# Reading a Hydrophobic Loop: A Nanobody Against a Bacterial DUF4258 Domain

A phenylalanine in a loop, second of an adjacent pair and followed directly by glycine and proline, is the most distinctive residue of the site considered here. It belongs to a DUF4258 domain-containing protein from bacteria. The binder is a nanobody, a single antibody domain that recognizes its target largely through three loops, CDR1 to CDR3.

Target sequence: MKSGMSREQVRSILRNPDLSTVAVLPKSPFFGPQESLVHFLKPGTSFEEWQYTDGGTIYLVWFCGAKEEPRESWRVVTKFSYPKGVVF

Starting nanobody: QVQLVESGGGSVQAGGSLRLSCAASGKTSSINAMGWFRQAPGKEREGVAALITSSGIAYYADSVKGRFTVSLDNAKNTVYLQMNSLKPEDTALYYCAAITKPLASSFARDYVDYWGQGTQVTVSA

This is the structural model for those sequences.
Amino acid sequence: MKSGMSREQVRSILRNPDLSTVAVLPKSPFFGPQESLVHFLKPGTSFEEWQYTDGGTIYLVWFCGAKEEPRESWRVVTKFSYPKGVVF
Amino acid sequence: QVQLVESGGGSVQAGGSLRLSCAASGKTSSINAMGWFRQAPGKEREGVAALITSSGIAYYADSVKGRFTVSLDNAKNTVYLQMNSLKPEDTALYYCAAITKPLASSFARDYVDYWGQGTQVTVSA
Repeated sequence: MKSGMSREQVRSILRNPDLSTVAVLPKSPFFGPQESLVHFLKPGTSFEEWQYTDGGTIYLVWFCGAKEEPRESWRVVTKFSYPKGVVF
Repeated sequence: QVQLVESGGGSVQAGGSLRLSCAASGKTSSINAMGWFRQAPGKEREGVAALITSSGIAYYADSVKGRFTVSLDNAKNTVYLQMNSLKPEDTALYYCAAITKPLASSFARDYVDYWGQGTQVTVSA
């Protein structure tokens, strides 16, 4: 999984995500793996998260694009994985 | 459209335990996460523990990991906070929180839509 991949490229390498969510990176302190995103996105930026569960591991892929871009054109920003049961 | 009612607060000596409850009512099918924040006098309201209702993923502040456990009874729309090994530093007004908006794998104050009125926890040395 690489930065800059399209949604279709990610689907062809992996599969449809088990969960997908559109959210806004919070301005206030928060818990969760999206803490990694503060290095890539400013607070208040919209992103899409795809989640996969494989065995005992949770995989996250995050998409973002330019402000005027349709969401369908958003590209991978980064990814993250963690074992099930990890507490953030 | 969602109401949150906390209970279970009180006074306890250091090393003791308390269990908080927060019952949700109203349009509870719209709740995506529930959890607990706390605020001590002169401090900002801070996150303590939370659960994402669909995945069961739990979040804890570093200061409470290993001592507090959050759990959810989906049938009753009730979130619990089991607080063990309490310290004077845990003294605060504890607020139940609910998020009804879609959310990713994180829990943040910015996402909270509904707050309870709070229940006091006081831990004496």

Both chains are numbered sequentially. The phenylalanine is F31, in the target loop P26 to Q34. Around it lie strand residues, among them A23, V24, E49, Q51 and W62, and the C-terminal stretch Y82 to F88. The site is thus largely apolar, with scattered polar groups and exposed backbone.

Structures and outcomes alike are computed, and experiments might disagree with them. The starting design had no reliably modelled placement on the target, so its contacts could not be read. It served as the first reference.

## 1. S105→T

S105 sits in CDR3 of the nanobody; its contacts in the reference were unknown. Threonine keeps the hydroxyl and adds a methyl group. The predicted call on this substitution was that it did nothing appreciable to binding. No dependable placement emerged, so the contacts explain nothing here. The reference stayed unchanged.

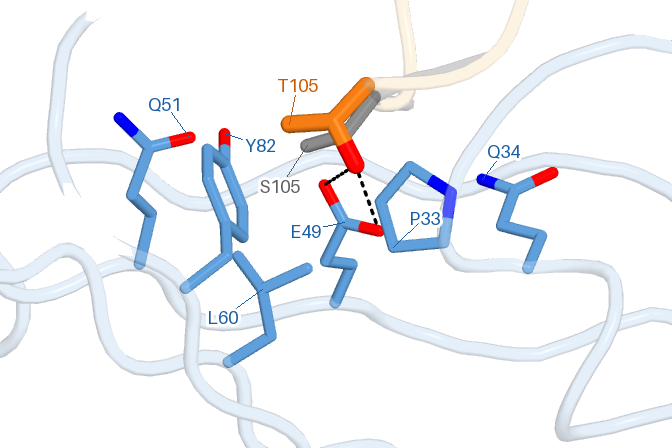
The S105→T substitution, with the old side chain in gray, the new one in orange and target residues P33, Q34, E49, Q51, L60 and Y82 in blue. Throughout, dashed lines are the polar contacts of just the one model drawn; the text counts only contacts that most of the models share.

## 2. D110→S

D110, late in CDR3, also had no readable contacts. Serine is smaller and removes the negative charge. The D110→S variant was expected to show binding about on par with the reference. Its placement remained unresolved, leaving the role of the charge open. D110 was retained.

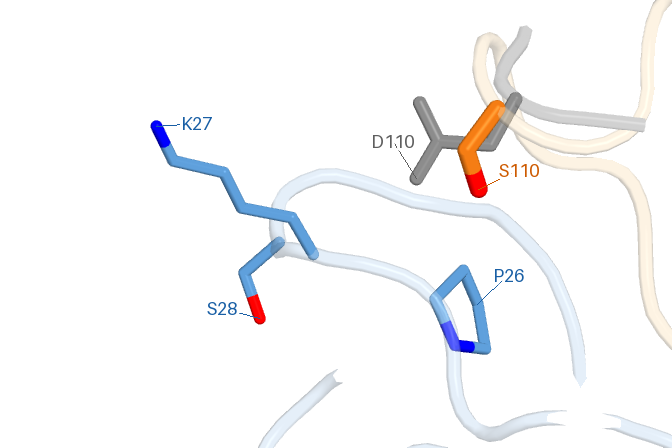
The D110→S substitution beside target residues P26, K27 and S28.

## 3. Y111→V

Y111 closes the same stretch of CDR3, its contacts still unknown. Valine replaces an aromatic ring and hydroxyl with a small apolar side chain. This substitution pushed predicted binding downward. The loss of ring, hydroxyl or both may have mattered, but no trustworthy contacts showed which. Y111 stayed.

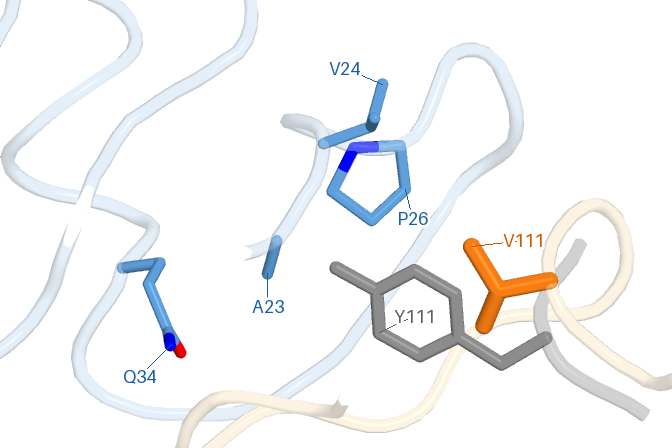
The Y111→V substitution beside target residues A23, V24, P26 and Q34.

## 4. A108→V

A108 is a small CDR3 residue, again without readable contacts. Valine is bulkier but equally apolar. The substitution left the predicted hold of the binder on the target looser than the reference's. The extra bulk may have been unwelcome, though the unresolved placement could not confirm it. A108 was kept.

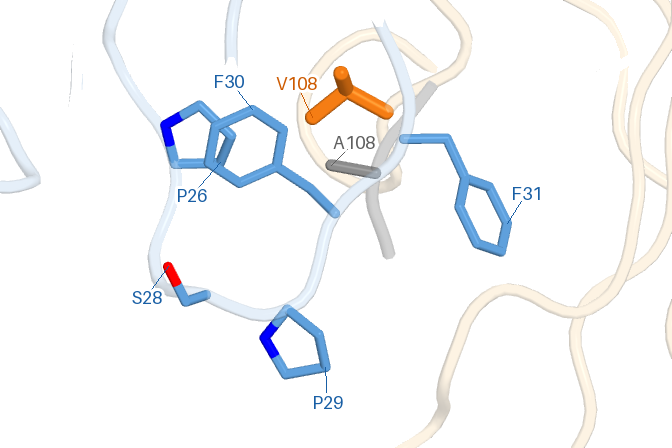
The A108→V substitution beside target residues P26, S28, P29, F30 and F31.

## 5. I57→N

I57 lies in CDR2, and its contacts were unknown too. Asparagine exchanges a branched apolar side chain for a polar amide. Relative to the reference, I57→N greatly strengthened the predicted association with the target. A readable placement appeared: N57 lay against target residues Y82, K84 and F88, and its side chain hydrogen-bonded to the backbone of P83 and V86. The amide probably suited this exposed backbone, which isoleucine's side chain cannot hydrogen-bond. N57 entered the reference.

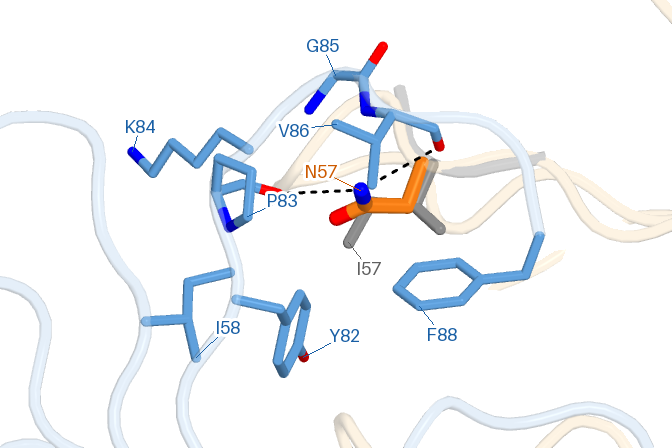
The I57→N substitution, with the old binder laid onto the new pose, beside target residues I58, Y82, P83, K84, G85, V86 and F88.

## 6. G56→L, N57→M and S105→F

Three substitutions came together. In CDR2, G56 made slight contact with target residues G85 and V86, while N57 held the backbone of P83 and V86. In CDR3, S105 rested on Q34 and hydrogen-bonded to E49. The predicted call on the trio was reduced binding. L56 made no lasting contact; M57 kept Y82 and F88 but lost the hydrogen bonds; F105 only grazed F31 to Q34. Backbone pairings of S55 with G85 and A58 with V86 also disappeared. Lost polarity may have contributed, but the three effects cannot be separated. The reference was unchanged.

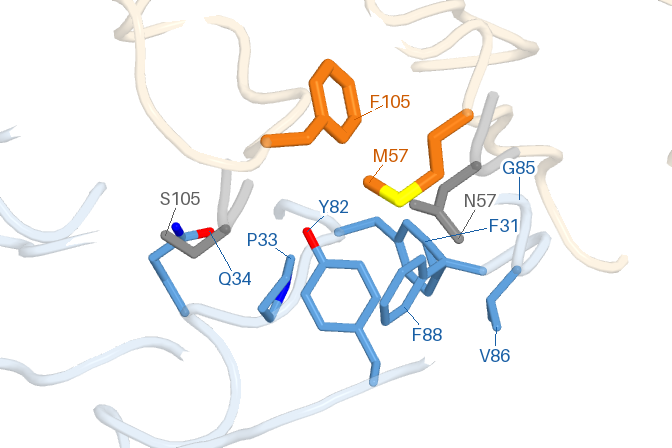
The S105→F and N57→M substitutions beside target residues F31, P33, Q34, Y82, G85, V86 and F88.

## 7. F107→Y

F107, in CDR3, stacked its side chain against the target's F31 and paired with it backbone to backbone. Tyrosine keeps the ring and adds a hydroxyl. The F107→Y variant was expected to show far weaker binding than the reference. The reliable placement was lost. The added polar group may have been costly beside F31, although no new contacts could test this. F107 remained.

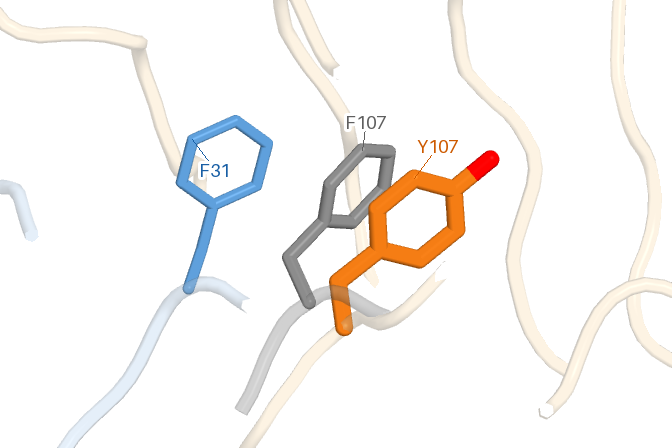
The F107→Y substitution beside target residue F31.

## 8. Y111→S

With a placement now readable, Y111 was seen against target residues A23 and P26, its side chain hydrogen-bonded to the backbone of V24. Serine retains a hydroxyl on a much smaller side chain. The substitution pushed predicted binding sharply downward, and no dependable placement survived. Serine probably could not replace the ring's apolar contact. Y111 stayed.

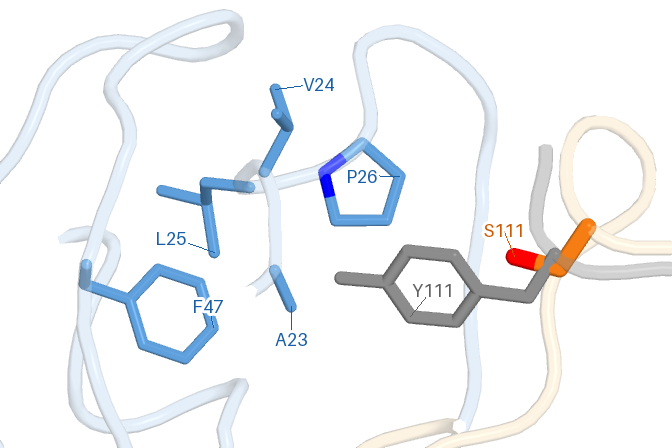
The Y111→S substitution beside target residues A23, V24, L25, P26 and F47.

## 9. S105→D, S106→A and Y111→F

All three positions are in CDR3. S105 contacted Q34 and E49, S106 lightly touched F30 to G32, and Y111 held A23, P26 and the backbone of V24. Together the substitutions left the predicted hold on the target far looser than the reference's, with no reliable placement. D105 would bring negative charge near E49, and F111 lacks the hydroxyl; either could have hurt, but the combination does not isolate a cause. None was carried forward.

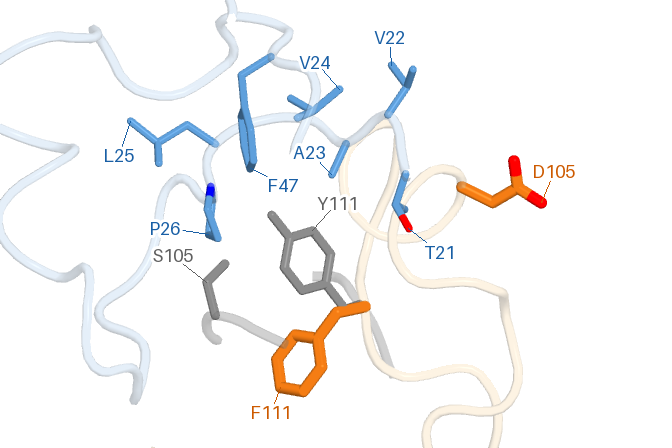
The Y111→F and S105→D substitutions, with the variant laid onto the earlier design's pose, beside target residues T21, V22, A23, V24, L25, P26 and F47.

## 10. N57→Y

N57 still lay against Y82, K84 and F88 and hydrogen-bonded to the backbone of P83 and V86. Tyrosine is also polar at its tip, but much larger and aromatic. Relative to the reference, N57→Y greatly weakened the predicted association with the target. The readable placement vanished. Its size may have been incompatible with the place occupied by the compact amide. N57 was retained.

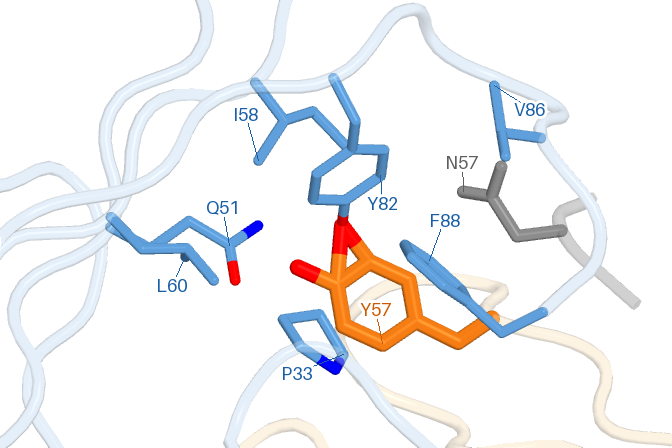
The N57→Y substitution beside target residues P33, Q51, I58, L60, Y82, V86 and F88.

## 11. S106→G

S106 made only light contact with the target's F30, F31 and G32. Glycine removes its side chain altogether. The predicted call on this substitution was enhanced binding. G106 lightly met F31, G32 and Q34, while S105 gained a backbone pairing with Q34 and Y111 gained contact with Q34. N57 exchanged F88 for G85. The smaller residue may have given the loop room to adjust. G106 joined N57 in the reference.

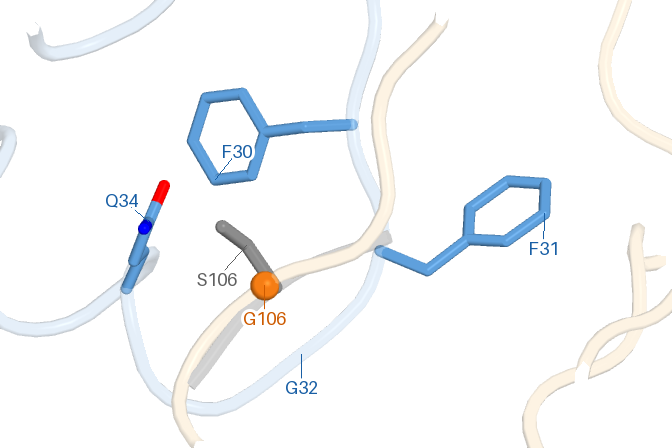
The S106→G substitution beside target residues F30, F31, G32 and Q34.

## 12. Y111→L

Y111 now touched A23, P26 and Q34, with side-chain hydrogen bonds to Q34 and the backbone of V24. Leucine is sizeable and apolar, but has neither ring nor hydroxyl. The Y111→L variant was expected to show far weaker binding than the reference. L111 made no lasting target contact, and nearby K101 and L103 lost their hold on T21. Apolar bulk alone was probably insufficient. Y111 stayed.

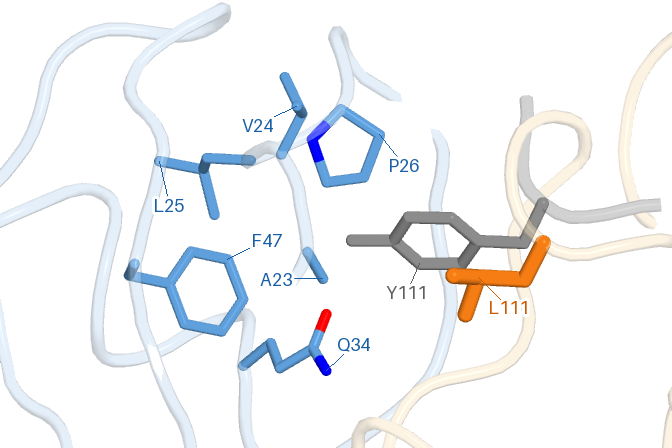
The Y111→L substitution beside target residues A23, V24, L25, P26, Q34 and F47.

## 13. N32→Y, S105→I and F107→W

N32, in CDR1, made no lasting contact. S105 touched Q34 and W62 and hydrogen-bonded to Q34 and E49; F107 lay against F31. The trio pushed predicted binding upward. Y32 hydrogen-bonded to Q51, W107 preserved the F31 contacts, and I105 reached F30, Q34, L37, F47 and W62 while its backbone met Q34 and E49. Isoleucine's apolar side chain probably suited those surroundings, but credit cannot be divided among the three. All entered the reference.

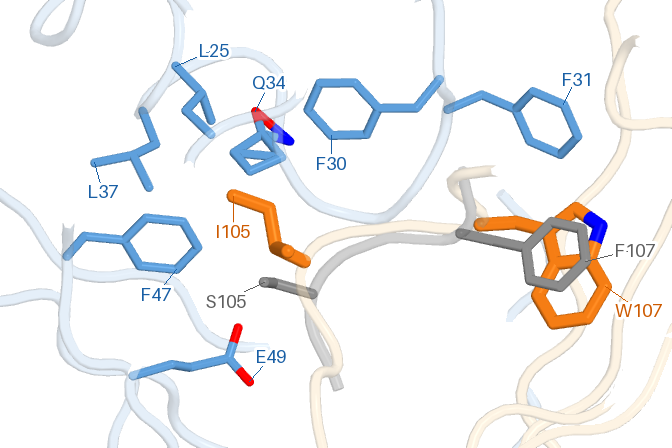
The S105→I and F107→W substitutions beside target residues L25, F30, F31, Q34, L37, F47 and E49.

## 14. Y59→K

Y59, in CDR2, lay against the target's F31, G32, P33 and F88. Lysine exchanges its aromatic ring for a flexible, positively charged chain. The substitution left the predicted hold on the target far looser than the reference's, with no reliable placement. A charge was probably a poor substitute for the ring in this apolar setting. Y59 stayed.

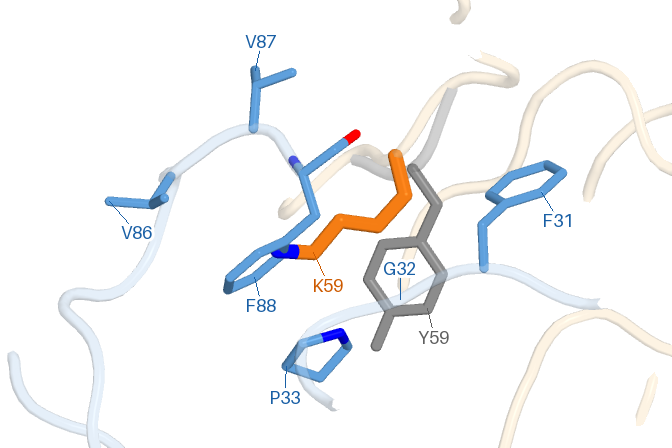
The Y59→K substitution, with the variant laid onto the earlier design's pose, beside target residues F31, G32, P33, V86, V87 and F88.

## 15. D110→R

D110 could now be seen touching P26 and hydrogen-bonding to S28. Arginine is larger and reverses the charge. Relative to the reference, D110→R greatly weakened the predicted association with the target, and the placement was no longer dependable. Positive charge near the target's K27 may have been unfavorable. D110 was retained.

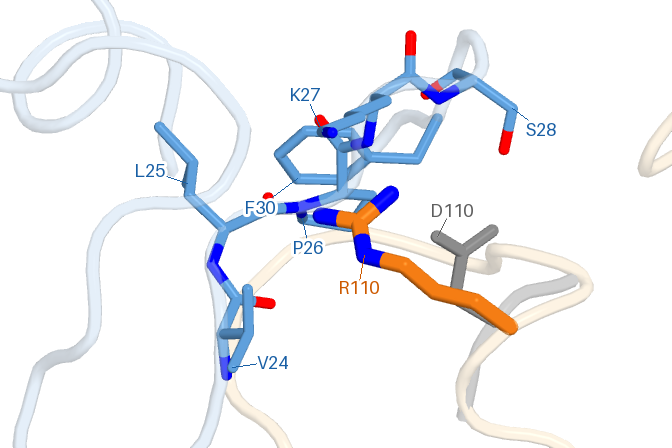
The D110→R substitution, with the variant laid onto the earlier design's pose, beside target residues V24, L25, P26, K27, S28 and F30.

## 16. Y111→T

Y111 held A23, P26 and the backbone of V24. Threonine keeps a hydroxyl but not the ring. The predicted call was greatly reduced binding. T111 made no lasting contact; I105 lost L37, W62 and its backbone hydrogen bond to E49, despite a new one from G106 to Q34. A small polar side chain probably could not replace tyrosine's larger surface. Y111 remained.

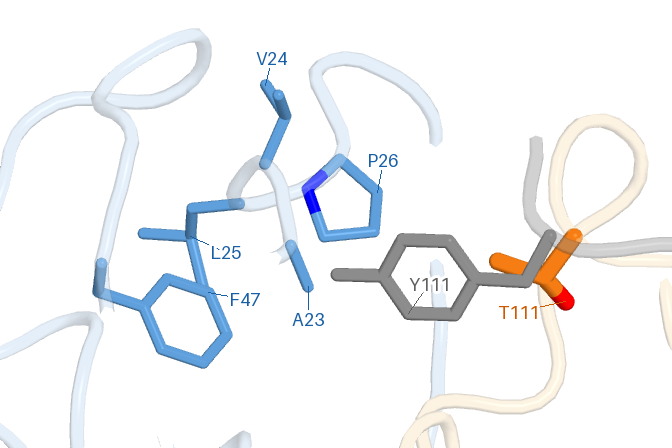
The Y111→T substitution beside target residues A23, V24, L25, P26 and F47.

## 17. Y32→F, S55→T and L103→T

Y32 hydrogen-bonded to Q51, S55 in CDR2 paired through its backbone with G85, and L103 in CDR3 touched T21, A23 and E49. The combined variant was expected to show far weaker binding than the reference. F32 merely brushed Q51; T55 kept its pairing and added I58 and K84; T103 kept T21 and hydrogen-bonded to E49. Contacts from A61, K101 and P102 were lost. Reduced apolar contact at 103 may have contributed, but no single cause was isolated. None was adopted.

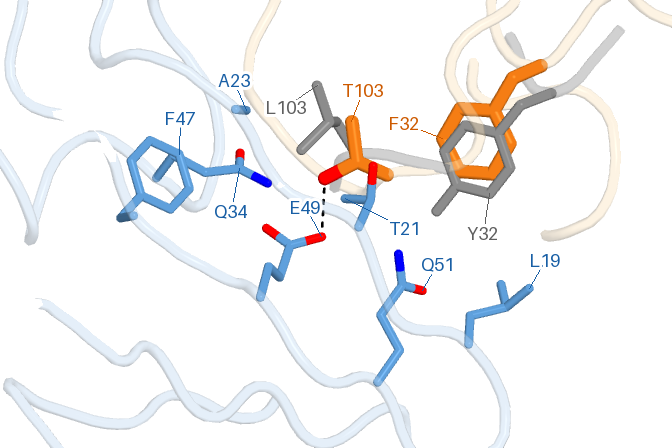
The L103→T and Y32→F substitutions beside target residues L19, T21, A23, Q34, F47, E49 and Q51.

## 18. D110→I

D110 touched P26 and hydrogen-bonded to S28. Isoleucine offers apolar bulk without charge or hydrogen-bonding groups. The substitution pushed predicted binding sharply downward. I110 kept P26 but lost S28, and neighboring A108 lost F30. The missing polar interaction probably mattered. D110 stayed.

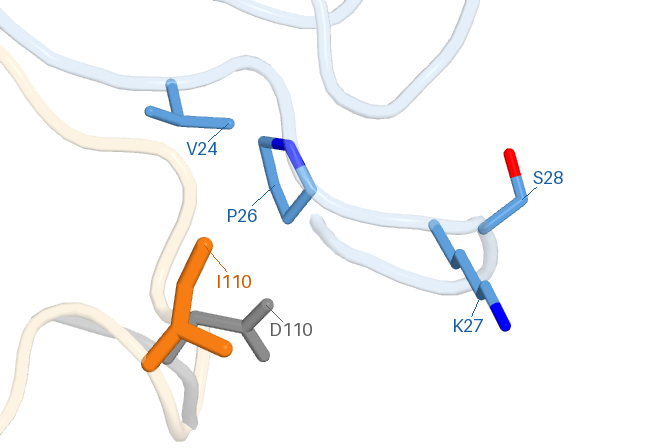
The D110→I substitution beside target residues V24, P26, K27 and S28.

## 19. S55→D, N57→K and A104→L

S55 paired with G85 through its backbone; N57 contacted Y82, K84 and G85 and hydrogen-bonded to the backbone of P83 and V86; A104 in CDR3 lay against L60, its backbone bonded to E49. Together the substitutions left the predicted hold far looser than the reference's, without a reliable placement. K57 would place like charge near K84, but its share of the loss is unknown. The reference was unchanged.

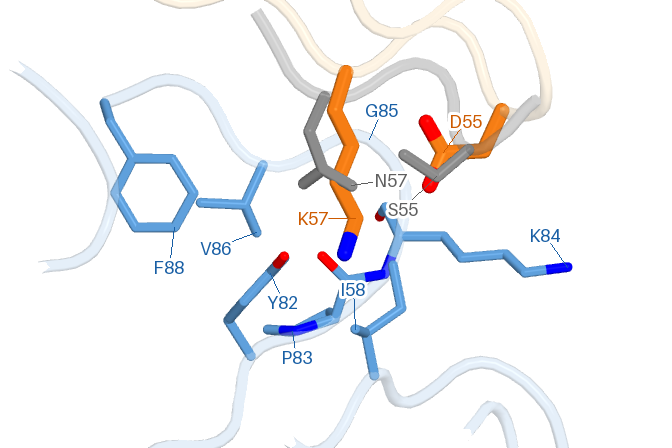
The N57→K and S55→D substitutions, with the variant laid onto the earlier design's pose, beside target residues I58, Y82, P83, K84, G85, V86 and F88.

## The best design

The best predicted design was the reference established in step 13. It carries N32→Y, I57→N, S105→I, S106→G and F107→W, and was predicted to bind far better than the start. Its modelled interface merits moderate confidence.

Final nanobody: QVQLVESGGGSVQAGGSLRLSCAASGKTSSIYAMGWFRQAPGKEREGVAALITSSGNAYYADSVKGRFTVSLDNAKNTVYLQMNSLKPEDTALYYCAAITKPLAIGWARDYVDYWGQGTQVTVSA

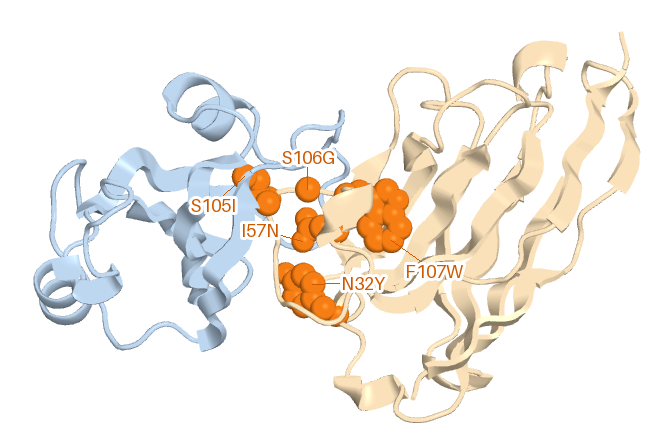
The whole final complex, with the target in pale blue, the binder in pale orange and the side chains that differ from the start as orange spheres.

## What this target wants from a binder

The predictions favor a compact amide at binder position 57, where N57 meets the backbone of P83 and V86. Isoleucine and tyrosine fared far worse there; methionine and lysine appeared only in losing combinations. They also favor tyrosine at 111, combining an aromatic surface near A23 and P26 with a hydrogen bond to V24's backbone. Valine, leucine, serine and threonine all lost ground alone, while phenylalanine's failure came in a combination.

Around F31, the favored binder side chains are aromatic: Y59, and phenylalanine or tryptophan at 107. Lysine at 59 and tyrosine at 107 are best avoided. Tryptophan's advantage over phenylalanine was never isolated. At 105, isoleucine fits the apolar surroundings of F30, L37, F47 and W62, but its benefit likewise came with other changes; aspartate and phenylalanine there belonged to losing combinations. Glycine at 106 has clearer support, having improved the prediction alone.

At 110, aspartate is favored for its contact with S28. Arginine and isoleucine were strongly unfavorable, although serine made little difference before a reliable placement existed. Alanine at 108 is preferable to valine, with the caution that this comparison also lacked a readable placement.

The backbone pairings of S55 with G85 and A58 with V86 and F88 complete the CDR2 side of the interface. Overall, the predictions favor aromatic and apolar contacts around the F31 loop, joined to precise polar contacts at its edges. They advise against placing positive charge at 59 or 110, or trading Y111 for a side chain that offers only part of its chemistry.